# Reading an antibody interface with GrdX

Our starting design is an antibody Fv whose heavy and light chains sit together against helices and neighbouring loops of the bacterial protein GrdX.

Target sequence: MIEPLFIVTNNPMSKEKFEKDYEVIYIDGVAMEVLKKVRDFIHIGHKLLTHPLMGSVKPNETPYRTVCVSKEKLQGLDMQSLEFIENSIVTTEKFLKDFRTPNWSEKILLDFQLIDSDLIDHAIN

Starting design: VH: QVQLVQSGAEVKKPGSSVKVSCKASGGTSRTYVDSWVRQAPGQGLEYLGWIDSVYGLTKYNEKFKGRVTITADKSTSTAYMELSSLRSEDTAVYYCARTVFGTDEGHAKQYWGQGTMVTVSS VL: DVVMTQSPLSLPVTLGQPASISCRSSQSLLYIDGNTNLYWFQQRPGQSPRRLIYKASNRDSGVPDRFSGSGSGTDFTLKISRVEAEDVGVYYCMQNLEGSMTFGQGTKLEIK

Predicted starting complex, target first:
Amino acid sequence: MIEPLFIVTNNPMSKEKFEKDYEVIYIDGVAMEVLKKVRDFIHIGHKLLTHPLMGSVKPNETPYRTVCVSKEKLQGLDMQSLEFIENSIVTTEKFLKDFRTPNWSEKILLDFQLIDSDLIDHAIN
Amino acid sequence: QVQLVQSGAEVKKPGSSVKVSCKASGGTSRTYVDSWVRQAPGQGLEYLGWIDSVYGLTKYNEKFKGRVTITADKSTSTAYMELSSLRSEDTAVYYCARTVFGTDEGHAKQYWGQGTMVTVSS
Amino acid sequence: DVVMTQSPLSLPVTLGQPASISCRSSQSLLYIDGNTNLYWFQQRPGQSPRRLIYKASNRDSGVPDRFSGSGSGTDFTLKISRVEAEDVGVYYCMQNLEGSMTFGQGTKLEIK
């Protein structure tokens, strides 16, 4: 990773893992709230450094999202980031409308937390 | 389907201002960006600026610094472009265009208004 | 600023024959996600511009498959496999890197 970044996440494992080295905006809520918060940052000039729906896990199955955005603001709006985040929100809405998030055990929730945090760790290191 | 209808042609004197409107119909509450582009007679397309639908954030082409103001009125679904201190070189057709994000088709959709001829003559 | 340069500026073509329009940017239009911030527009006589191609190679809705875009980095091409009378008009490339839009000069396509 060649650019200063901060992290937006609802994943407690991502918070603990990355807050030592990065600014972390923790959302105590659902993954859709993470996506919408990232959209707000894009609208004030930040850009995506990772894809909001990174990985192969379906948006309705994992309860967690971790997204990296640039620390520096553009003097305008990054249209590509806006397109990606809006598409990610629409995709997530469609999956949640058509499917339910399963009532996962604590063990499986920890597995999803690990998968989510590892995807980001690999992307930024 | 989004349809963009612009205000009618205008004839202006140098030094005055013009405000062109662009009314949208048939759209959704999705995030969009309204852009303004002009075309002088026999010339190419030239970007003026844009405004986003969420925060009203604007960006302008530096060539027009201080002369262009882009605004929007969500209650009437209308965007506006005002160009001040008009010169004969500002004679052009002025277009609005809307880019709508988060569509069901997986890519942004774009719609254009019919254009507004602005003639600046002494 | 990103400068967009088109060639040719005038392109007379015989009906049914192919046409090719080049566009060069002063810097790479590649975005971090692997997509390219390059767009092609068509403006028929007396009409508003219409987007044909988004992200270098994707046809917009309702665009005939005789139109194709290609290229990467700084060099891009719009091709029309078989020119029809309705294709007369001016074609523009455009970039929107960093939220700033710049158009090429335009290529006027005419039937000879």

All structures and binding effects here are computed predictions, not laboratory measurements. Numbering is sequential along each chain, and binder residues are marked heavy or light.

Heavy Thr31 and Phe101 rest against target Leu82 and Glu86, while the second heavy-chain loop reaches target His43 and Leu77. Several light-chain residues surround target Gln80, and light Lys55 forms a salt bridge with target Glu83. Each mutant is built from and compared with the best design so far, the incumbent.

## Heavy Gly106Ala

Can anyone tell me whether heavy Gly106Ala loses or gains affinity relative to the starting design?

Prediction: It loses affinity.

The backbone of heavy Gly106, in CDR-H3, hydrogen-bonds to target Asn87. The alanine mutant cannot be placed reliably on GrdX. A backbone bond does not in itself require glycine, so the contacts leave this loss unexplained.

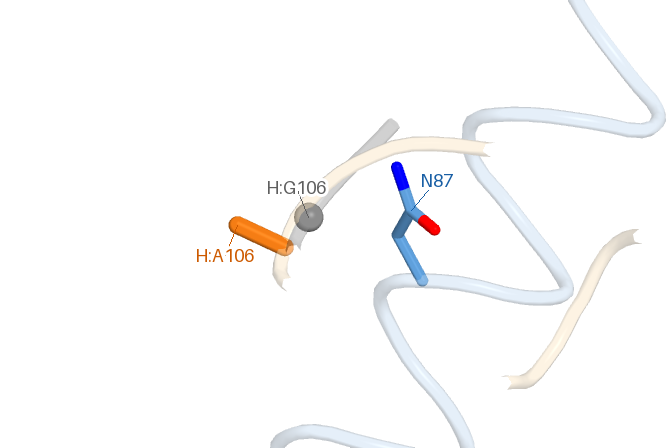
Heavy Gly106Ala beside target Asn87, with the old side chain gray, the new one orange and target residues blue. Dashes in these pictures mark polar contacts in a single prediction; some don't hold up in repeat predictions, and the text doesn't count them.

## Heavy Thr103Glu

Is it correct to say that heavy Thr103Glu outperforms the incumbent?

Prediction: Incorrect; it underperforms.

Heavy Thr103 has no lasting contact with GrdX, and the mutant's placement is uncertain. Its loop lies near target Glu83 and Glu86, so added negative charge may be unwelcome.

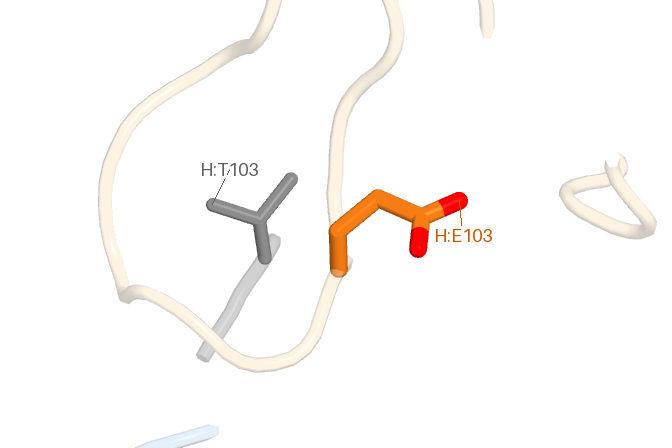
Heavy Thr103Glu, with no target residue near enough to draw.

## Heavy Phe101Tyr/light Asn37Pro

How does binding shift, if at all, with heavy Phe101Tyr/light Asn37Pro?

Prediction: It shifts upward, and this mutant becomes the incumbent.

Heavy Tyr101 covers target Leu82, Glu83 and Glu86, as phenylalanine does. Light Pro37 stays against target Gln80 but gives up asparagine's hydrogen bond. Target Met79 exchanges heavy Val33 for light Met101 as a partner. Proline may stiffen CDR-L1, but the changes arrive together, so neither can claim the credit.

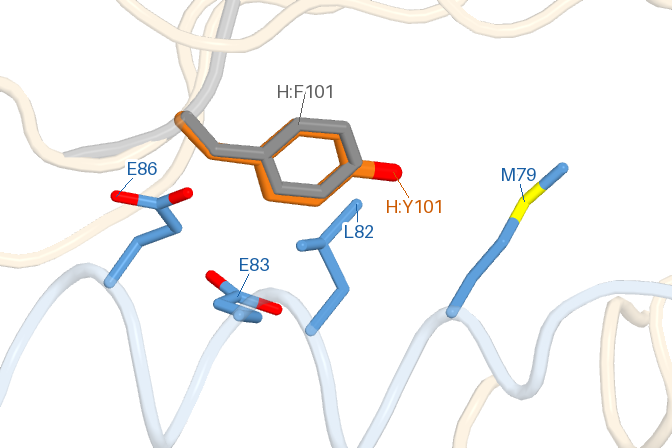
Heavy Phe101Tyr with target Met79, Leu82, Glu83 and Glu86.

## Heavy Thr31Glu/Ala108Arg

What's the binding verdict on heavy Thr31Glu/Ala108Arg?

Prediction: Unfavorable, with much weaker binding.

In the incumbent, heavy Thr31 touches target Leu82 and hydrogen-bonds to Glu86, while heavy Ala108 makes a backbone hydrogen bond to target Glu83. No dependable arrangement emerges for the mutant. Glutamate could repel target Glu86, and arginine could crowd the interface; either or both may be responsible.

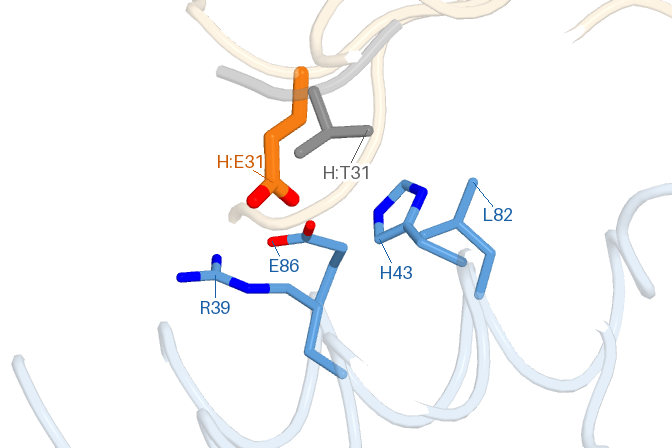
Heavy Thr31Glu, overlaid on the earlier design's pose, with target Arg39, His43, Leu82 and Glu86.

## Heavy Val54Tyr/Gly102Val

True or false: heavy Val54Tyr/Gly102Val costs the antibody some of its binding.

Prediction: True, binding is weakened.

Heavy Val54 leans on target His43, and heavy Gly102 only grazes target Glu86, Asn87 and Val90. Both replacements add bulk where room may be short, although the mutant's structure is too uncertain to locate a clash.

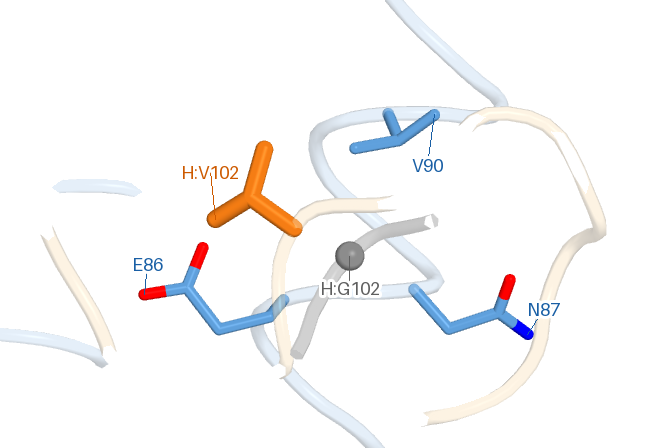
Heavy Gly102Val with target Glu86, Asn87 and Val90.

## Heavy Gly102Gln

Does heavy Gly102Gln impair binding to GrdX?

Prediction: Yes, binding is severely impaired.

Here the glycine changes alone, and again no trustworthy complex results. Taken with the valine mutant, this suggests that heavy position 102 lies too near the target helix for a side chain, or needs a backbone bend that glycine adopts most easily.

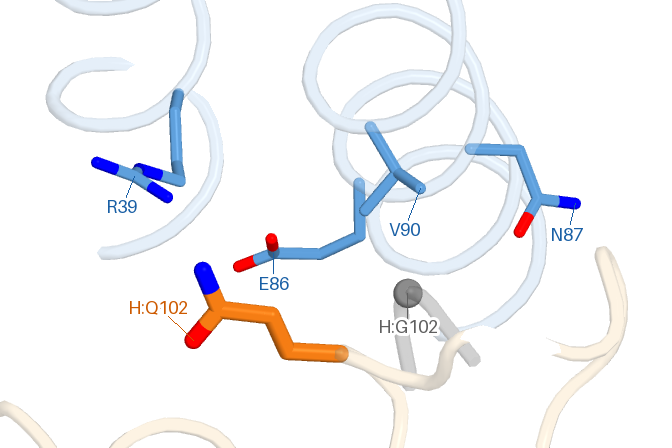
Heavy Gly102Gln with target Arg39, Glu86, Asn87 and Val90.

## Heavy Tyr55His

Would you say heavy Tyr55His loses or gains affinity?

Prediction: Neither gain nor loss, so the incumbent stays.

Either ring lies against target His43. Elsewhere, heavy Asp104 gains a backbone hydrogen bond to target Lys94, while heavy Asp52 loses its bond to target His43 and heavy Thr31 its packing against target Glu86. These shifts may roughly cancel.

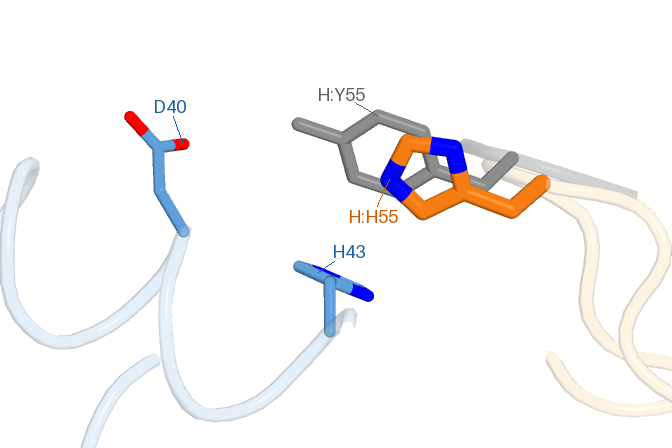
Heavy Tyr55His with target Asp40 and His43.

## Heavy Gly106Thr

Is it correct that heavy Gly106Thr binds better than the incumbent?

Prediction: Incorrect; performance is on par, and glycine stays.

Threonine preserves the backbone bond to target Asn87. Heavy Asp52 and Tyr55 gain contact with target Leu77 and Ile44, respectively, but heavy Arg30 approaches the similarly charged target Arg39. Since threonine is tolerated, size alone cannot explain the earlier alanine result.

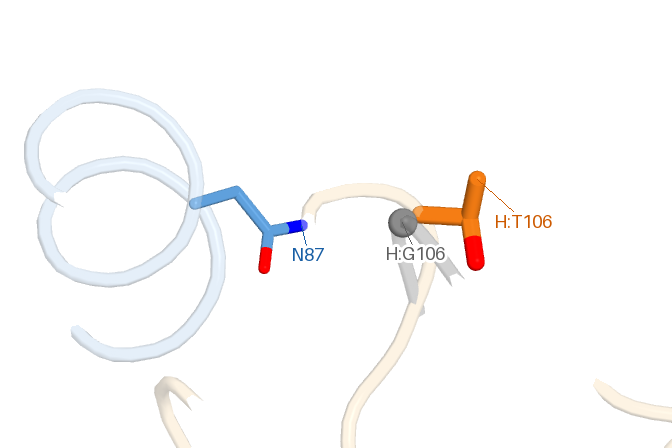
Heavy Gly106Thr with target Asn87.

## Heavy Thr31Val/light Tyr39Phe

Which way, if any, does binding move with heavy Thr31Val/light Tyr39Phe?

Prediction: It shifts downward.

Each change removes a hydroxyl. Heavy Thr31 hydrogen-bonds to target Glu86, whereas light Tyr39 merely brushes target Gln80 in the incumbent. Losing the threonine's bond is a plausible cause, but the changes are not separated and the mutant's fit is unresolved.

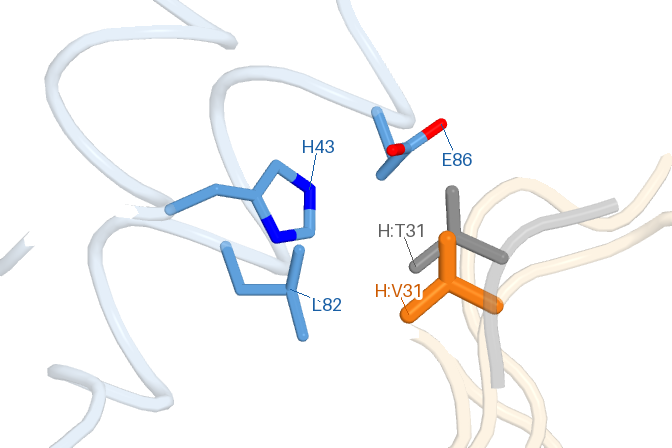
Heavy Thr31Val with target His43, Leu82 and Glu86.

## Light Tyr31His/Lys55Ile

What's your verdict on light Tyr31His/Lys55Ile?

Prediction: Unfavorable, with far weaker binding.

Light Tyr31 hydrogen-bonds to target Asp78 and Ser81 and lies against Gln80; light Lys55 pairs with target Glu83. The mutant has no reliable placement. Histidine probably falls short of tyrosine's partners, and isoleucine cannot form a salt bridge, though we cannot divide the blame.

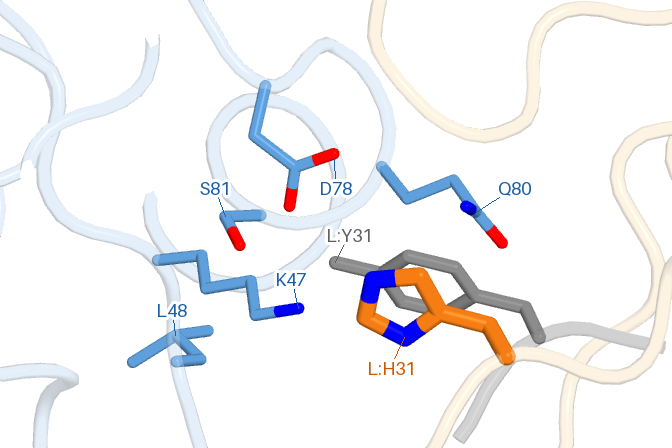
Light Tyr31His with target Lys47, Leu48, Asp78, Gln80 and Ser81.

## Light Asp33Asn

True or false: light Asp33Asn sacrifices some binding.

Prediction: False; it gains binding and becomes the incumbent.

The side chain trades contact with target Phe84 for His51. Heavy Val33 regains target Met79, light Ile32 reaches target Leu48, and heavy Asp104 makes a backbone bond to target Lys94. Heavy Asp52 loses its bond to target His43, and light Tyr31 its packing against target Asp78. A neutral amide may suit this rather acidic site better than a carboxylate.

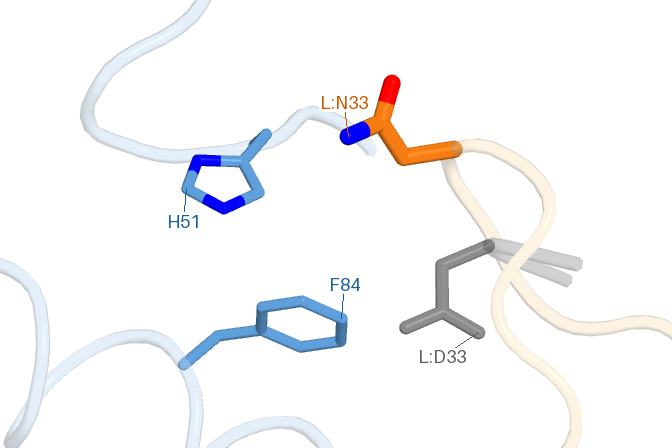
Light Asp33Asn with target His51 and Phe84.

## Heavy Asp104Glu

Does heavy Asp104Glu impair binding?

Prediction: No; binding is about the same, and the incumbent stands.

Glutamate keeps the backbone bond to target Lys94 and adds packing there, while light Lys55 gains a hydrogen bond to target Gln80. Notice that extra contacts need not raise predicted affinity.

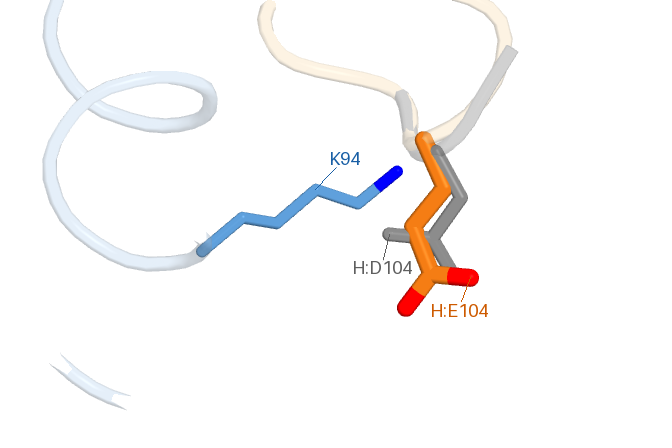
Heavy Asp104Glu with target Lys94.

## Heavy Trp50Met/Tyr101Phe

Who can tell me whether heavy Trp50Met/Tyr101Phe loses or gains affinity?

Prediction: It gains affinity, and both changes carry forward.

Heavy Trp50 spans target Gly76, Leu77 and Met79; methionine keeps only Leu77. The restored heavy Phe101 adds target Met79 to tyrosine's partners. Heavy Asp52 recovers its bond to target His43, and heavy Leu57 reaches target Ile44 and Gly76, while light Ile32 and Met101 release target Leu48 and Met79, respectively. Flexible methionine may let its neighbours settle, but neither change is tested alone.

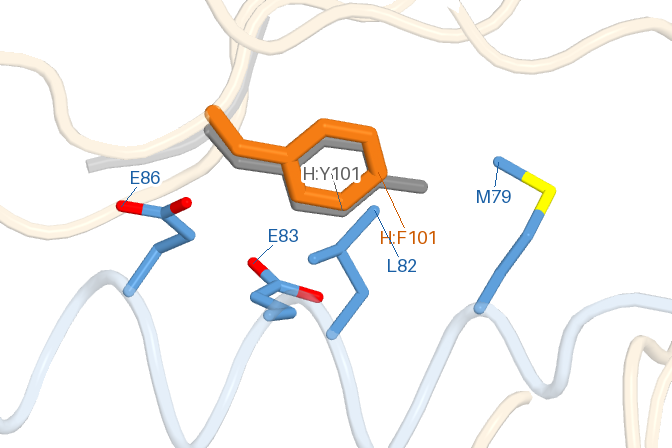
Heavy Tyr101Phe with target Met79, Leu82, Glu83 and Glu86.

## Heavy Leu57Gly

Is it fair to say that heavy Leu57Gly outperforms the incumbent?

Prediction: Yes; it binds better and takes over.

Leucine touches target Ile44, Gly76 and Leu77, whereas glycine makes no consistent contact. Across the interface, light Glu98 gains a backbone hydrogen bond to target Asp78. Removing bulk perhaps lets the whole Fv seat differently.

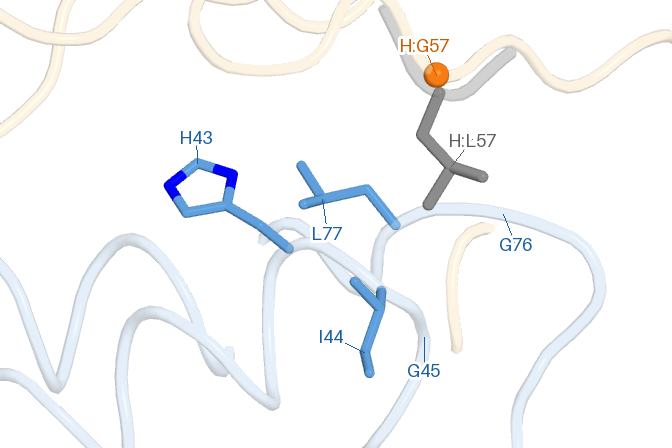
Heavy Leu57Gly with target His43, Ile44, Gly45, Gly76 and Leu77.

## What GrdX wants from a binder

The best design carries heavy Trp50Met/Leu57Gly and light Asp33Asn/Asn37Pro. It is predicted to bind far better than the start, with a confidently modelled interface.

Final design: VH: QVQLVQSGAEVKKPGSSVKVSCKASGGTSRTYVDSWVRQAPGQGLEYLGMIDSVYGGTKYNEKFKGRVTITADKSTSTAYMELSSLRSEDTAVYYCARTVFGTDEGHAKQYWGQGTMVTVSS VL: DVVMTQSPLSLPVTLGQPASISCRSSQSLLYINGNTPLYWFQQRPGQSPRRLIYKASNRDSGVPDRFSGSGSGTDFTLKISRVEAEDVGVYYCMQNLEGSMTFGQGTKLEIK

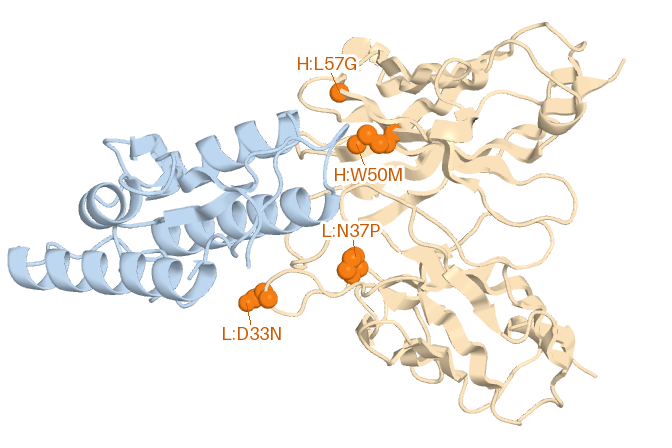
The whole final complex, with the target pale blue, the binder pale orange and side chains that differ from the start as orange spheres.

The predictions favor an aromatic ring at heavy 101 against target Leu82, Glu83 and Glu86, with threonine at heavy 31 bonding to that same Glu86. Heavy 106 and 108 supply backbone bonds to target Asn87 and Glu83. On the light chain, the models favor keeping Tyr31 for target Asp78 and Ser81, Lys55 for target Glu83, and polar partners around target Gln80.

They also favor neutral asparagine at light 33 and glycine at heavy 57 and 102. Heavy Met50 and light Pro37 have support only as parts of paired changes. The predictions argue against side chains at heavy 102, glutamate at heavy 103, alanine at heavy 106, and paired changes that disturb heavy Thr31 or light Tyr31 and Lys55.